Fitting a Minibinder to an Archaeal Thioredoxin

A tryptophan in a Cys-Pro-Trp-Cys motif marks this site on the target, a thiol reductase thioredoxin from a Candidatus Bathyarchaeota archaeon. All structures and shifts in binding described here are computed, and none was checked by experiment.

Target sequence: MSDVLTVVDFWHERCPWCLMLDPVINELAEEYAGKIKFVKLNVLQSLGNRKLALSYGIMGTPTLVFFCAGRIVGQAVGFMPKENLKKILNDMLQRHRDCIEKSTPLEI

Starting binder, 68 residues: QSLASYIKGGKLDNEKEALEIAKDFGEETKNPLFKEMYREFKKASKSMSRKQRYRVARAFLRFADENQ

Each candidate makes changes to the parent sequence, the best binder so far. Residues are the binder's unless identified as the target's.

1. What does Arg55Lys/Ala59Gly do, given that Arg55 lies against target Leu19 and Ala59 against target Arg14 and Pro16? It is predicted to be very harmful. No reliable bound structure emerges, perhaps because glycine removes a packing methyl group and loosens the binder's fourth helix.

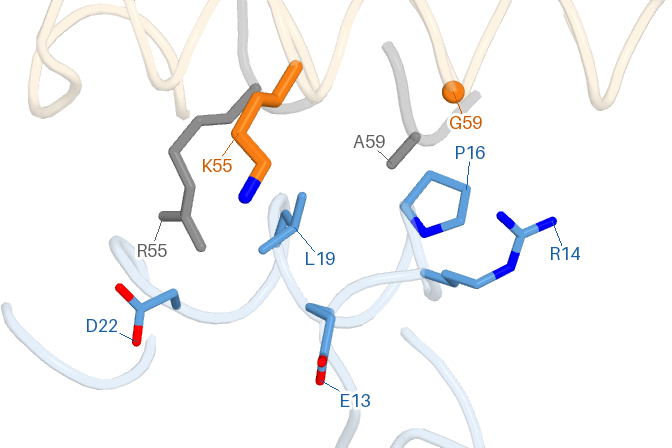
Arg55Lys/Ala59Gly near target Arg14, Pro16 and Leu19, with old side chains gray, new ones orange and target residues blue. These views use one predicted model apiece and draw its polar contacts as dashes; some don't hold up in repeat predictions, and the text doesn't count them.

2. Does Gly9Ala/Leu33Glu matter, when Gly9 has no lasting target contact and Leu33 only grazes target Trp17? The candidate is predicted to bind more tightly and becomes the parent sequence. Its contacts are unchanged and do not explain the gain, though alanine may steady the binder's first helix.

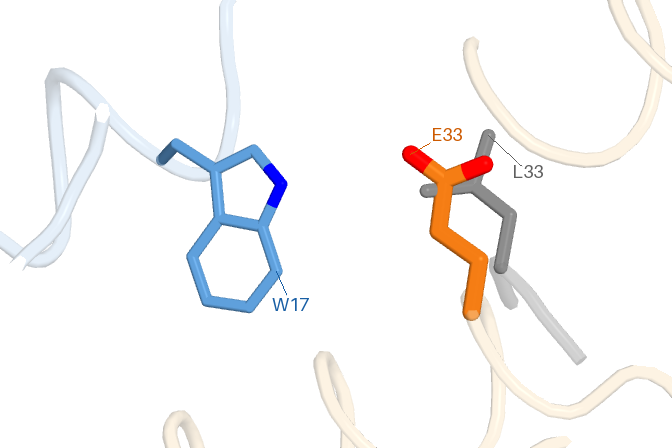
Leu33Glu beside target Trp17.

3. Glu40 rests on target Trp17 and Phe79, and Phe60 brushes target Pro16, so how does Glu40Asp/Phe60Arg fare? Predicted binding is far weaker, with no dependable placement on the target. Aspartate may be too short to cover the aromatic rings, and arginine may bring charge into the binder's core.

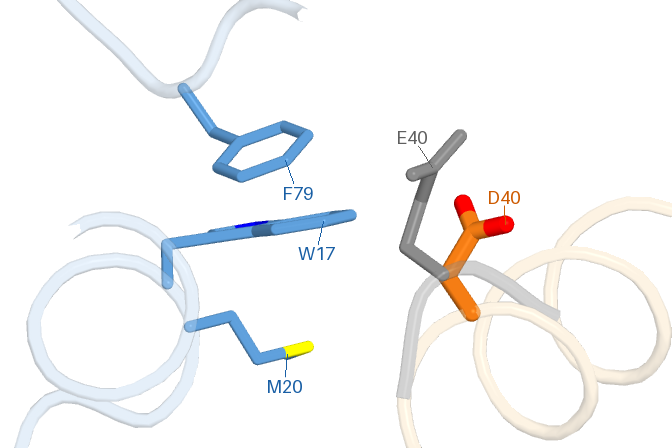
Glu40Asp, overlaid on the earlier pose, near target Trp17, Met20 and Phe79.

4. What follows from Phe60Trp/Phe63Asn, where Phe63 sits against target Pro16 and Phe60 just reaches it? The pair is predicted to be harmful. Both new residues meet that proline and Ala44 gains contact with target Met20, but Glu66 loses its salt bridge to target Arg14. That loss, or giving up the ring at 63, may outweigh the added packing.

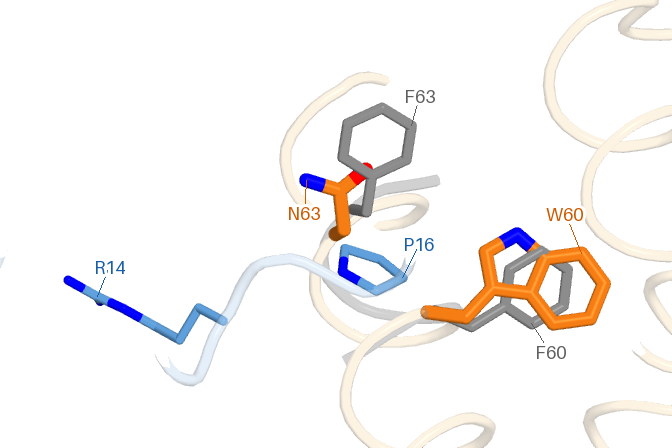
Phe60Trp/Phe63Asn beside target Arg14 and Pro16.

5. How does Met48Trp/Phe63Tyr perform, replacing a loop residue on target Pro23 and a helical one on target Pro16? It is predicted to be helpful, and both changes are kept. Trp48 spans target Met20 and Pro23, while Tyr63 stays on target Pro16. Gln52 now hydrogen bonds to the backbone of target Leu19, and Arg55 forms a salt bridge with target Asp22. The broad indole may seat the binder so that these polar pairs can form.

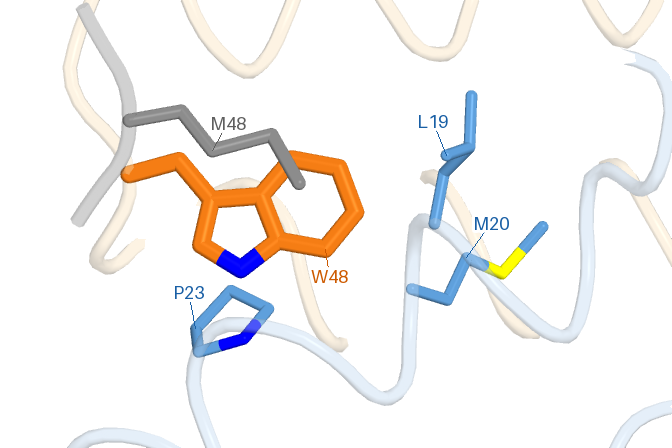
Met48Trp near target Leu19, Met20 and Pro23.

6. With Arg55 engaging target Leu19 and Asp22, and Tyr63 on target Pro16, what comes of Arg55Trp/Tyr63Phe? This candidate is predicted to bind much more weakly. Trp55 hardly reaches the leucine and cannot form the salt bridge. Phe63 holds the proline, but Ala59 slips off it. Arginine probably suits this spot by combining a flexible hydrocarbon stem with a positive tip.

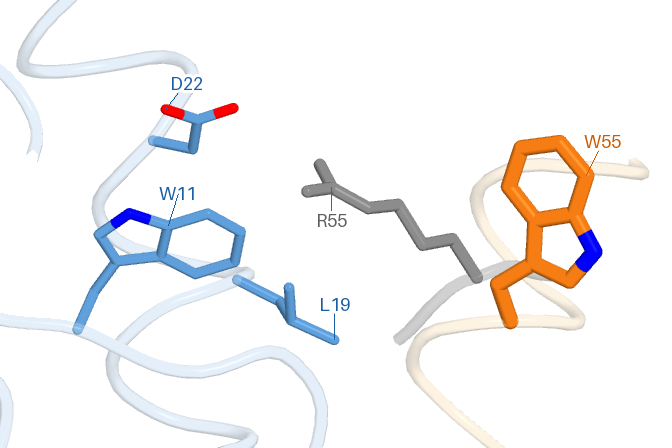
Arg55Trp near target Trp11, Leu19 and Asp22.

7. What happens with Met37Arg/Glu40Val, when both old residues contact target Trp17 and Met37 also covers target Pro16? The changes are predicted to be very harmful, leaving no convincing complex. Arginine likely puts charge against a nonpolar patch, and valine is a poor helix former.

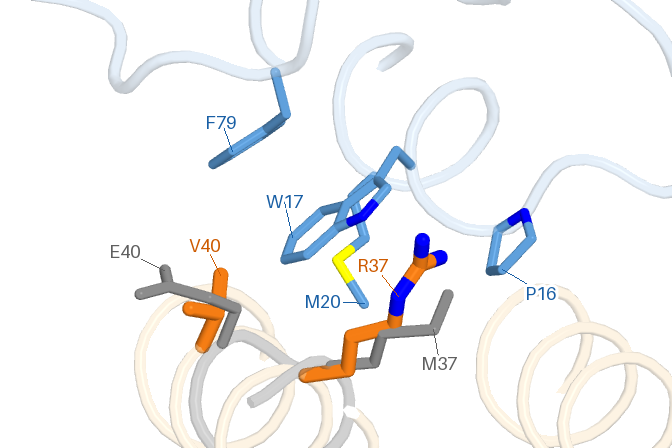
Met37Arg/Glu40Val near target Pro16, Trp17, Met20 and Phe79.

8. Glu40 leans on target Trp17 and Ser47 has no regular target partner, so what does Glu40Tyr/Ser47Lys do? Tighter binding is predicted, making this the parent sequence. Tyr40 lies across target Trp17, Met20 and Phe79, and Lys47 forms a salt bridge with target Glu27. Wider hydrophobic coverage and the charge pair may both contribute.

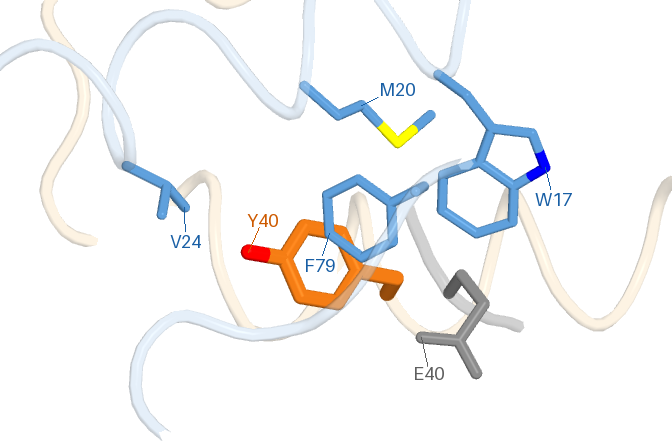
Glu40Tyr near target Trp17, Met20, Val24 and Phe79.

9. What is the effect of Trp48Met/Tyr63Glu, with Trp48 on target Met20 and Pro23, and Tyr63 on target Pro16? It is predicted to be highly harmful. The replacements keep those neighbours, but Glu36, Gln52 and Arg55 lose their links to target Trp17, Leu19 and Asp22, respectively. The rings may therefore help position the wider interface.

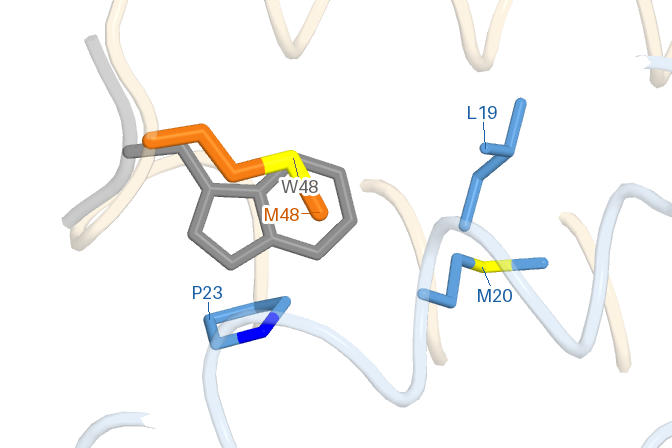
Trp48Met near target Leu19, Met20 and Pro23.

10. How does Tyr40Glu/Arg62Leu fare, given that Tyr40 covers target Trp17, Met20 and Phe79, while Arg62 sits near the similarly charged target Arg14? The candidate is predicted to bind more weakly. Leu62 removes the charge clash but finds no stable contact, and Glu40 misses the methionine. The lost packing seems to matter more than the relief.

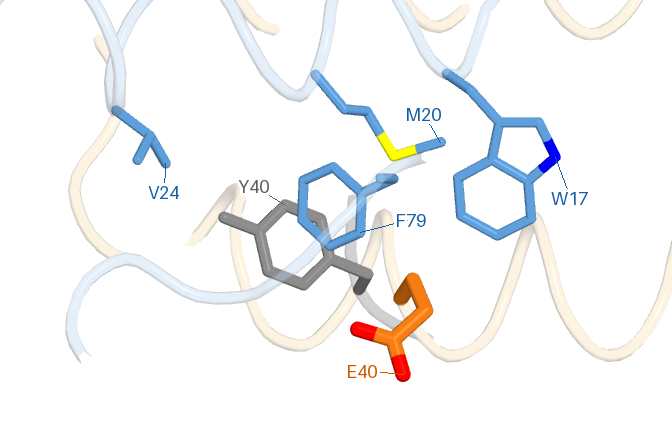
Tyr40Glu near target Trp17, Met20, Val24 and Phe79.

11. What about Glu36Val/Asp65Tyr, where Glu36 touches target Trp17 and Asp65 makes no persistent target contact? The pair is predicted to be harmless but no real help, so the parent sequence stands. Val36 still meets the tryptophan and Tyr65 stays unengaged, suggesting that neither acid is essential.

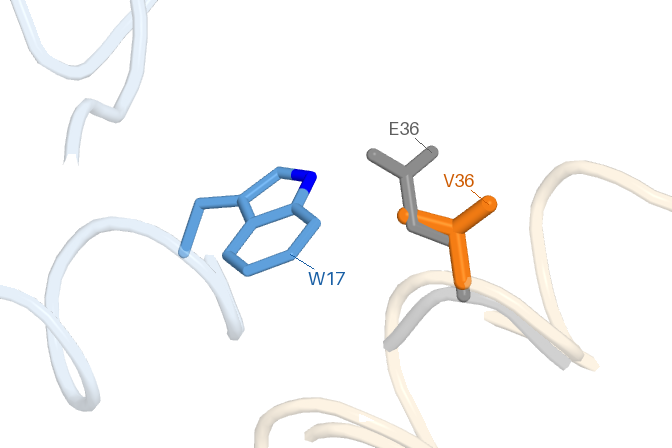
Glu36Val beside target Trp17.

12. Phe41 skims target Met20, and Trp48 covers target Met20 and Pro23, so what results from Phe41Val/Trp48Met? Much weaker binding is predicted. Val41 and Ala44 settle on target Met20 and Lys47 presses against target Glu27, yet Met48 and Tyr40 leave target Met20. Glu36 also parts from target Trp17, and Gln52 loses its hydrogen bond. Shrinking these bulky residues may shift how the binder sits.

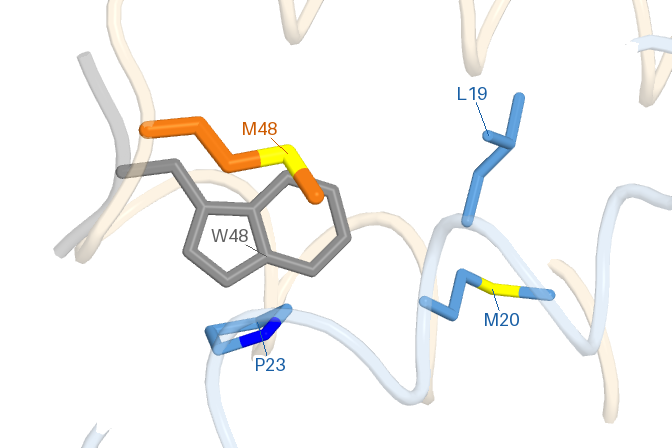
Trp48Met beside target Leu19, Met20 and Pro23.

13. What does Met37Tyr/Ala59Tyr do, when both old residues meet target Pro16 and Met37 also meets target Trp17? It is predicted to be severely harmful. No trustworthy binding arrangement is found, plausibly because the rings overcrowd the space around the proline.

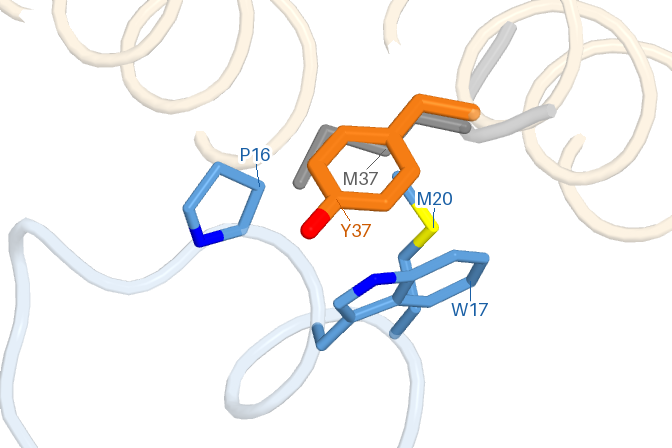
Met37Tyr, overlaid on the earlier pose, near target Pro16, Trp17 and Met20.

14. How does Glu36Arg/Tyr40Glu compare, with Glu36 on target Trp17 and Tyr40 on target Trp17, Met20 and Phe79? Binding is predicted to weaken. Arg36 keeps the tryptophan contact and Arg62 moves away from target Arg14, but Glu40 falls short of the methionine, the likelier source of the cost.

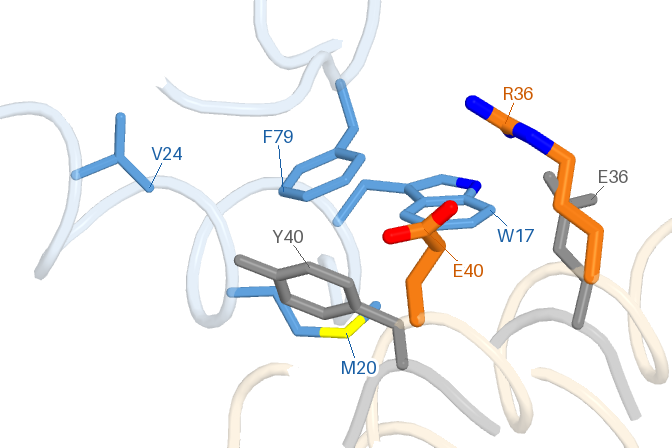
Glu36Arg/Tyr40Glu near target Trp17, Met20 and Phe79.

15. What comes of Phe34Leu/Tyr40Glu, which replaces that same tyrosine along with a residue lacking any steady target partner? It is predicted to be harmful. Leu34 remains off the interface, and Glu40 retains only target Trp17. Reduced coverage is a likely cause, though an effect on the binder's fold cannot be excluded.

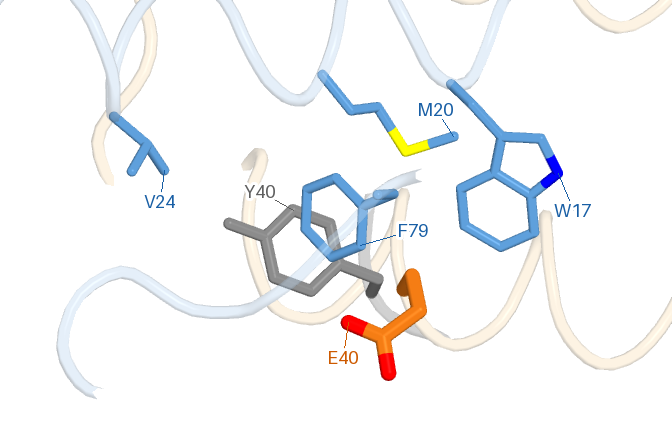
Tyr40Glu beside target Trp17, Met20 and Phe79.

16. With Tyr40 on target Trp17, Met20 and Phe79, and Lys47 paired with target Glu27, what does Tyr40Glu/Lys47Tyr bring? This candidate is predicted to bind more weakly. Glu40 gives up the methionine, and Tyr47 offers no lasting contact in place of the salt bridge. Either loss could contribute.

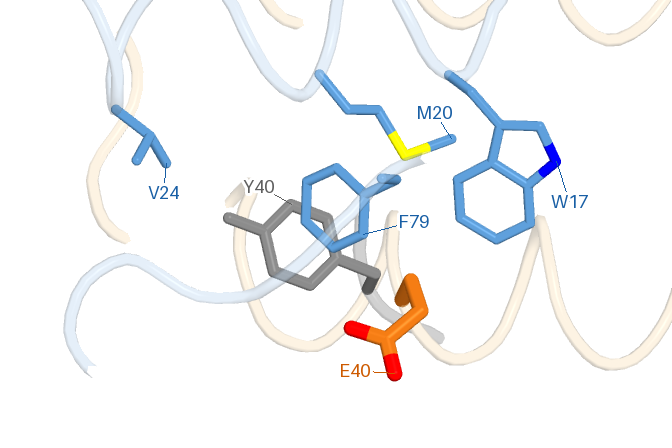
Tyr40Glu shown with target Trp17, Met20, Val24 and Phe79.

17. How does Glu36Arg/Ala59Asp fare, where Glu36 adjoins target Trp17 and Ala59 adjoins target Pro16? It is predicted to be very harmful, and no credible complex forms. Arg36 was compatible with a bound structure in candidate 14, so suspicion falls on aspartate, which would push a charge against the nonpolar proline.

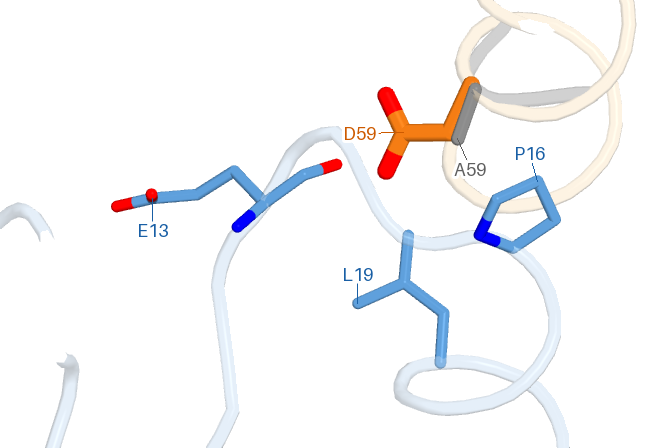
Ala59Asp, overlaid on the earlier pose, near target Glu13, Pro16 and Leu19.

The best design is candidate 8, carrying Gly9Ala/Leu33Glu/Glu40Tyr/Ser47Lys/Met48Trp/Phe63Tyr. It is predicted to bind far more tightly than the starting binder, through a confidently modelled interface.

Final sequence: QSLASYIKAGKLDNEKEALEIAKDFGEETKNPEFKEMYRYFKKASKKWSRKQRYRVARAFLRYADENQ

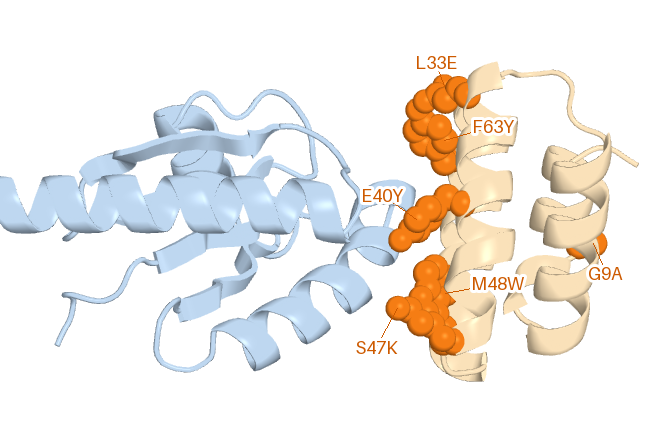
The whole final complex, with the target pale blue, the binder pale orange and side chains that differ from the start as orange spheres.

The predictions favor a binder that covers the target's nonpolar patch of Pro16, Trp17, Leu19, Met20, Pro23 and Phe79. That means aromatic rings at binder positions 40, 48 and 63, supported by flexible Met37, compact Ala59 and the untested Val56. Around this patch they favor polar partners: Lys47 for target Glu27, Arg55 for target Asp22, Glu66 for target Arg14, and Gln52 for the backbone of target Leu19. Positions 36 and 65 appear tolerant.

The predictions disfavor charge or large rings at 37 and 59, glycine at 59, replacing Arg55, and trading the interface aromatics for smaller or charged residues. Because changes always came in pairs, each of these preferences is an inference, with the most repeated support for Tyr40 over glutamate.